Tuning a minibinder against a DUF2487 protein

The target is a DUF2487 domain-containing protein from Bacillales, possibly just one domain of it: MLFNVKDVGDFLTNKQFIDTVIVPLVQIDLTEQGIKQSSSASDYLLNLTNFIEHQFKGRIMLMPPVTYLTGVDQSGAVMLFEQQLQAAGFKHVFFMTSDHALTTLQQTHNIVWLPSIPLESMDATVKNKILEDQLAQVIPVFSAKWSQA

The starting minibinder has 64 residues: GAEVVVERLDPDIYRVRVRGLPKEAPIIRIPVNLDPAEDRWAWVNAWWDPEKGEYRGFSALPPR

Here is the predicted structure of the unmutated complex.
């Protein structure tokens, strides 16, 4: 389920089933040294989170990406998003990012960090295979929260 | 006909493989009974894996 007018009507009638939300956190570096790498990391994260939503339709909502400039502290934004999303009825809030600096928040939040892969240079078959492998690696993280077992 | 193989990875997560279909599209959307004992159906978006010659996908169901 995506955060758009078409899908949110279905969320409002299916809250007991759409119990999980993914919030992509996208670091933007506009320096000459960083702009290509942050652009590639953004493309990777958006492709991965859209792929996950496509596979887990019926249980998850994918939020629009939250973008921030390099060096801007995200701890307050993460806390506020989590609080508001939980108040809206999501039992599980996952923040997904390629920014290693956000791993300092893993003690208090479900931060899923993945180093980026340059998908923009790959054909669709290779890209889908990589995205499948990436999802398989993060499945234990979702499963740990969903099962509590 | 097509053969649908379902593997339960966790209580709520399933891997689906569809064998015996030719590649007609890079992605297909099919209804799958993920747990026949409980009659739990889901639509699965499966992509073509050319290495295996089959469609593959994942699904997750909420607890009842």

The site on the target combines hydrophobic helix residues (F51, L135, I139, W146), polar ones (H54, Q55, E132, S143) and loop residues such as F17, F56 and R59. Every structure and binding outcome here is computed, not measured in the lab. Each candidate mutates the binder and is compared with the parent sequence, the best design so far.

How does predicted affinity change with S59A?

Result: It rises, and S59A is kept. In strand 5, serine and alanine both only graze the target's Q55 and F56, but the binder's P63 now rests against target residues F17 and D19. Losing the hydroxyl may help indirectly, by settling the binder's tail.

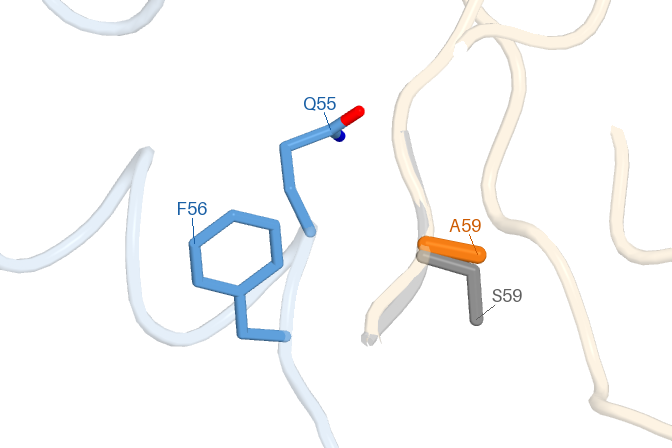
S59A beside the target's Q55 and F56, with the old side chain in gray, the new one in orange and target residues in blue. Only one of the repeated predictions is pictured each time, with dashes for its possible hydrogen bonds; the text follows the consensus of the predictions, so the two can differ.

Would a candidate with D12E and F58Y be preferred over the parent sequence?

Result: Yes, it is predicted to bind better, and both mutations carry forward. Loop residue 12 keeps its salt bridge to the target's R59. In strand 5, tyrosine preserves phenylalanine's backbone hydrogen bond to target Q55 and its packing against Q55, E132, L135 and I139, while adding a hydrogen bond to E132. That bond is a plausible benefit, though neither mutation is tested alone.

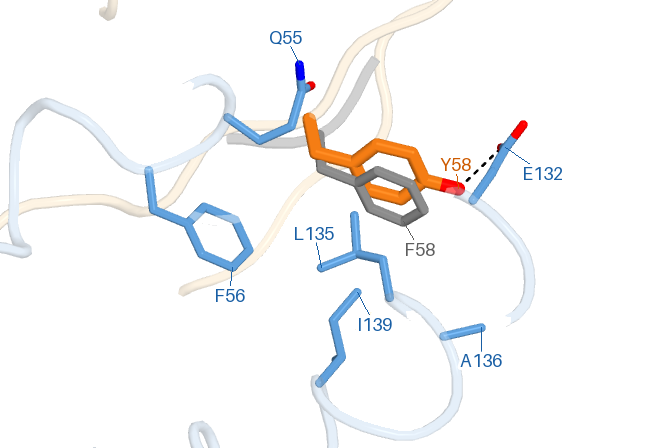
F58Y among the target's Q55, E132, L135 and I139.

How do R15S and N45V alter the modelled interaction?

Result: It is greatly diminished, and no reliable pose emerges. R15, in strand 2, only brushes the target's E132. N45, in strand 4, lies against target H54 and hydrogen bonds to its backbone, while its own backbone bonds to Q55. Valine's side chain cannot hydrogen bond, which may matter, but the two effects are not separated.

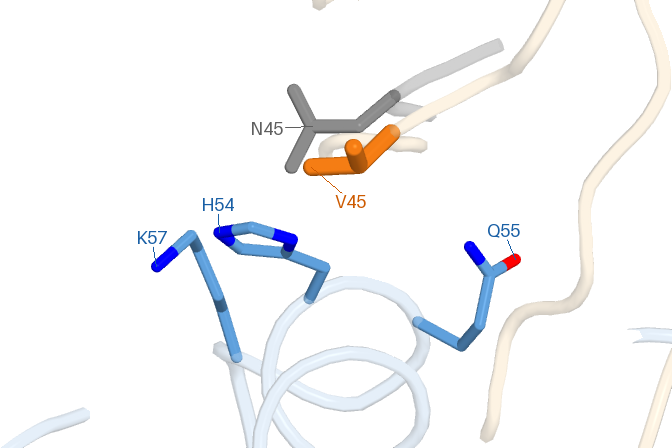
N45V near the target's H54, Q55 and K57.

True or false: the candidate with V5E and E51A is predicted to bind less tightly than the parent sequence?

Result: True, and by a wide margin. Position 5, in strand 1, has no lasting target contact either way, and loop residue 51 loses only a glancing touch with the target's K129. The contacts do not explain the drop.

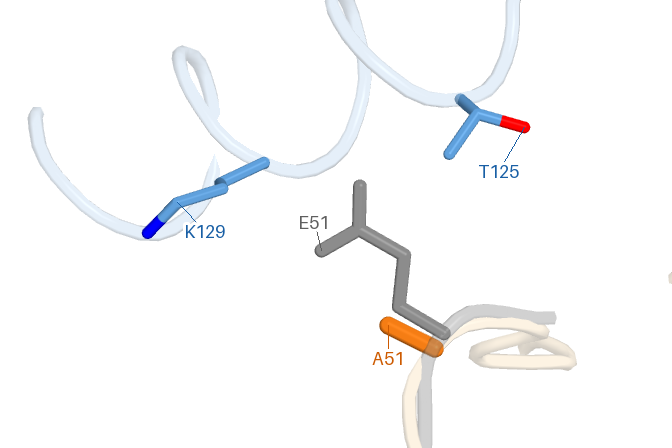
E51A near the target's T125 and K129.

Is D10S with E51A predicted to help, hurt or be neutral?

Result: It helps, and both join the parent sequence. In strand 1, the smaller, uncharged serine keeps aspartate's hydrogen bond to the target's S143, though not its packing. The binder's E12 trades its salt bridge with target R59 for a hydrogen bond to S143, and A51 has no lasting contact. Since E51A is tolerated here, V5E looks the likelier cause of the previous loss, perhaps by disturbing the binder's fold.

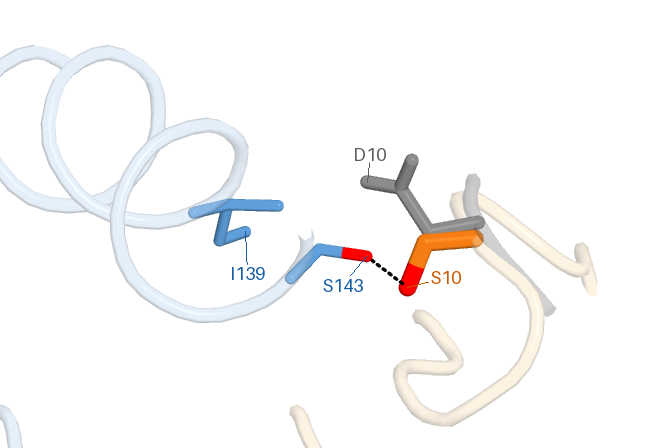
D10S beside the target's I139 and S143.

What happens to predicted affinity with I27L?

Result: It holds steady, so I27 stays. Either side chain reaches from strand 3 to the target's H54, suggesting that this contact accepts both shapes. The binder's E12 loses its hydrogen bond to target S143 at no evident cost.

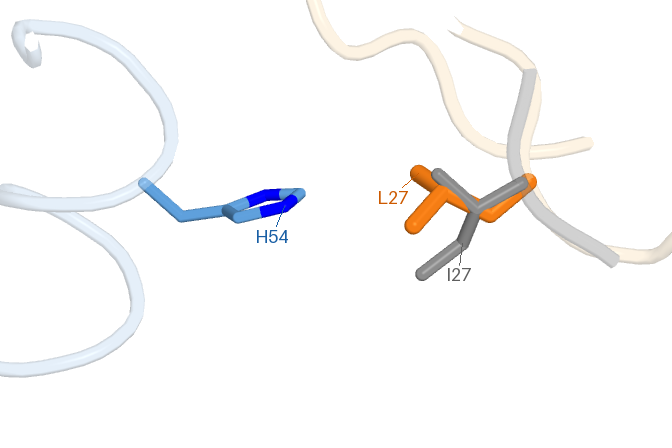
I27L next to the target's H54.

Would G57L with P63G be favored over the parent sequence?

Result: No, the parent sequence is predicted to bind far better, and the candidate has no dependable pose. G57, in strand 5, just reaches the target's Q55, while P63, in the tail, sits against target R59. Leucine could crowd a tight space and glycine could loosen the tail; either might be responsible.

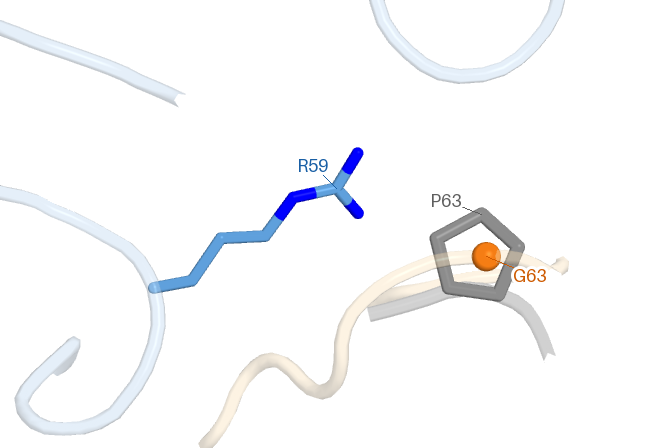
P63G near the target's R59.

What do E12D and I13Y do to the modelled interaction?

Result: It is sharply weakened, leaving the binder's placement uncertain. In the parent sequence, E12 hydrogen bonds to the target's S143 and touches W146, while I13, in strand 2, nestles against F56, I139 and W146. Aspartate already occupied position 12 in the starting design, so suspicion falls on tyrosine being too bulky for this hydrophobic patch.

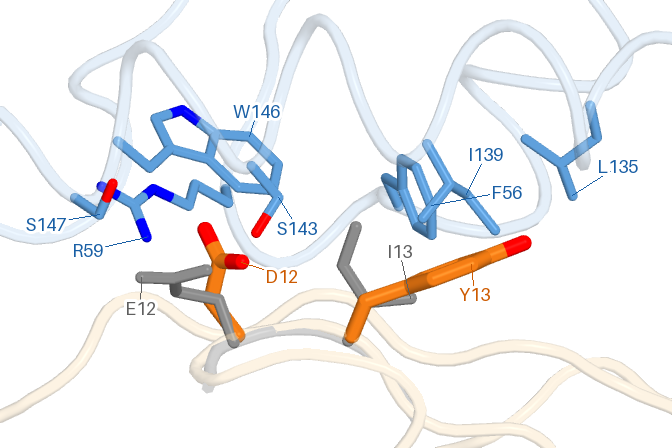
I13Y and E12D with the target's F56, R59, I139, S143 and W146.

True or false: the Y58S candidate is expected to bind less tightly than the parent sequence?

Result: True, much less tightly, and no convincing pose remains. Y58 spans the target's Q55, E132, L135 and I139. Serine has a hydroxyl too, but lacks the ring that covers this surface and carries the hydroxyl to E132. Since phenylalanine also supports an interface, the ring is probably what matters most.

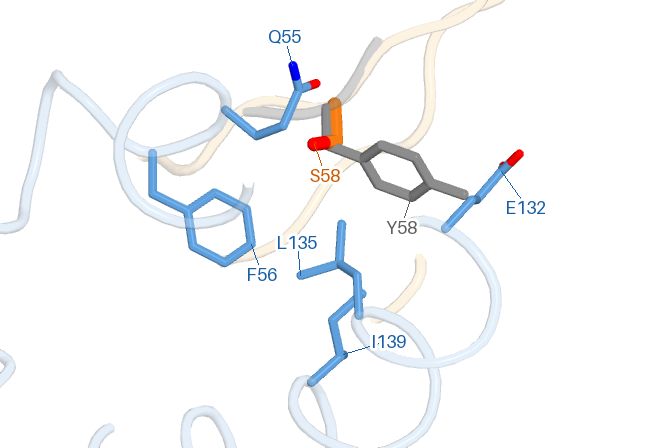
Y58S with the target's Q55, E132, L135 and I139.

Does P31Y help, hurt or leave predicted binding alone?

Result: It helps, and is carried forward. Neither residue at this strand 3 position makes lasting contact with the target, so contacts offer no explanation. Tyrosine may simply suit a strand better than proline, which lacks a backbone NH.

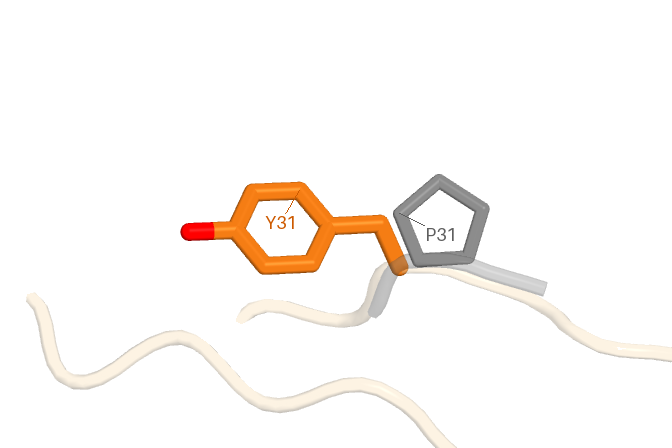
P31Y, with no target residue close enough to be drawn.

How does predicted affinity respond to N45A?

Result: It falls steeply. Alanine only skims the target's H54 and Q55, losing asparagine's hydrogen bonds to both and its packing against H54. This single mutation shows the importance of N45 and fits the earlier loss with valine: its amide probably anchors the binder to the target's backbone.

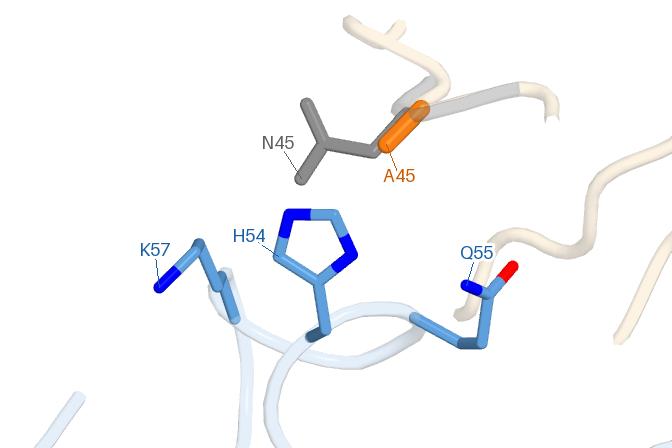
N45A near the target's H54, Q55 and K57.

Would R56H with L61E be chosen over the parent sequence?

Result: No, predicted binding is far poorer, with no trustworthy pose. In the parent sequence, R56 in strand 5 forms a salt bridge with the target's E132, and the backbone of L61, in the tail, hydrogen bonds to target R59. Histidine is shorter than arginine and mostly neutral, while glutamate puts a charge where a hydrophobic side chain was. Both could contribute.

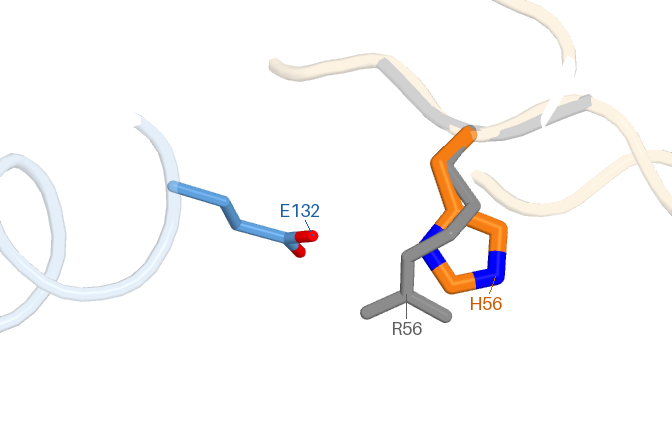
R56H beside the target's E132.

How does E12H change the modelled interaction?

Result: Its strength is about the same, and E12 stays. Histidine keeps glutamate's contact with the target's W146 and adds a hydrogen bond to that residue's backbone. Meanwhile, the binder's P63 leaves target F17, and the binder's D49 comes close to the like-charged target E132. These shifts may cancel out.

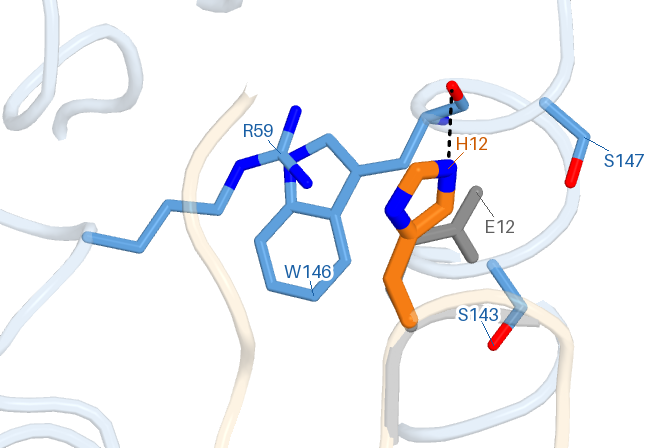
E12H near the target's R59, S143 and W146.

True or false: the candidate with Y58L and A60E has weaker predicted binding than the parent sequence?

Result: True, far weaker, and it finds no reliable placement. Leucine gives up Y58's ring and the hydroxyl that bonds to the target's E132. Glutamate puts a larger, charged group where A60, in strand 5, fits against target F56 and W146. Both changes seem ill suited to this surface, and their shares are unknown.

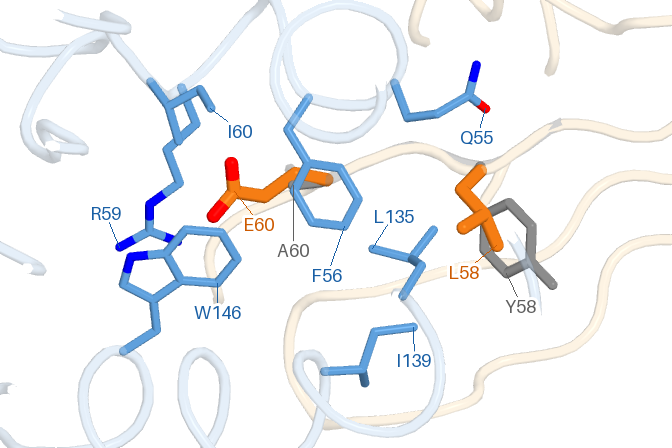
Y58L and A60E with the target's Q55, F56, L135, I139 and W146.

Is L61A predicted to be helpful, harmful or neutral?

Result: Very harmful. Yet the backbone hydrogen bond to the target's R59 survives, the binder's E12 and A60 gain contacts with R59, and its N45 gains a hydrogen bond to target H54. The contacts do not account for the loss. Leucine may support the binder's own structure, which would also fit the earlier result involving L61E.

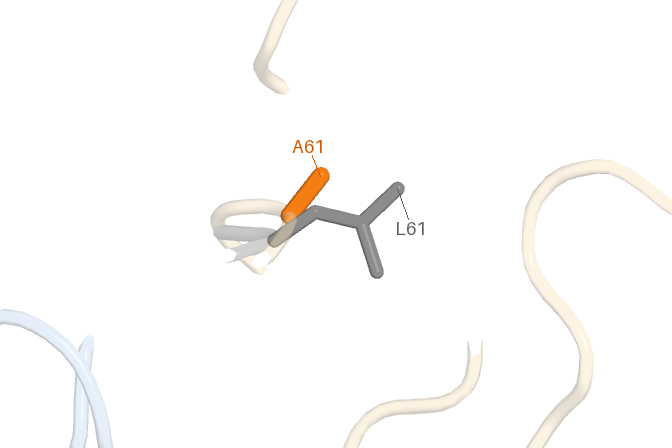
L61A, with no target residue near enough to be drawn.

How does predicted affinity change with E12D and R56H?

Result: It falls, though less drastically than when these mutations came with I13Y and L61E, respectively. D12 keeps the contact with the target's W146 and gains a salt bridge to R59. H56 makes a hydrogen bond to target E132 in place of arginine's salt bridge. The binder's R15 now pairs with E132, and its W47 loses touch with target N128. Giving up R56 may be the cost, but it is not isolated.

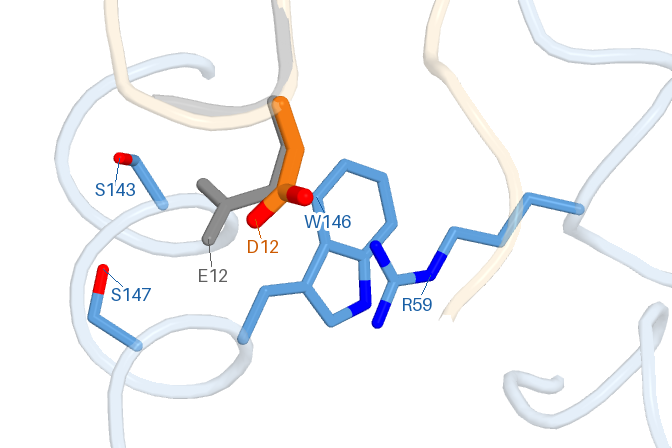
E12D near the target's R59, S143 and W146.

The best design carries D10S, D12E, P31Y, E51A, F58Y and S59A. It has a confidently modelled interface and is predicted to bind far better than the starting design: GAEVVVERLSPEIYRVRVRGLPKEAPIIRIYVNLDPAEDRWAWVNAWWDPAKGEYRGYAALPPR

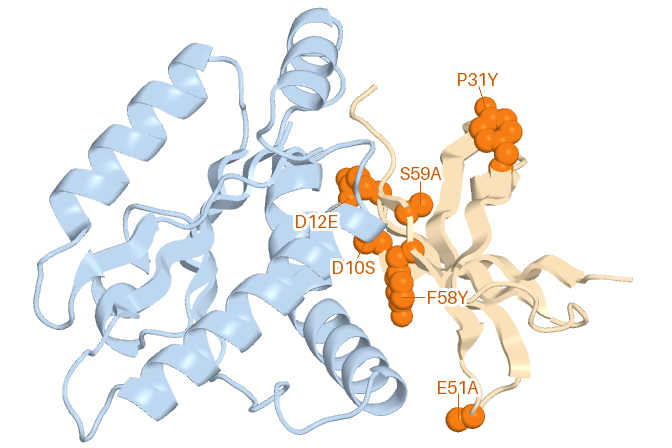
The final complex, with the target in pale blue, the binder in pale orange and side chains that differ from the start as orange spheres.

The predictions favor an aromatic ring at binder position 58 over the target's L135 and I139, with tyrosine also reaching E132. They favor asparagine at 45 to bond with the backbone of target H54, and leucine at 61, perhaps for structural reasons. On the less direct evidence of paired mutations, they favor compact hydrophobic residues at 13 and 60 against the target's F56 and W146, arginine at 56 opposite E132, and serine at 10 beside S143. The binder's W47, against target F51, Q55, N128 and E132, and P62, against F17, also line the interface but are untested.

Binder position 12 accepts glutamate or histidine, and 27 isoleucine or leucine. Alanine at 59 and tyrosine at 31 are favored despite little or no target contact. The predictions argue most clearly against stripping the ring from 58 or cutting 45 or 61 down to alanine, and more tentatively against bulk at 13 or 57, charge at 5 or 60, and glycine at 63.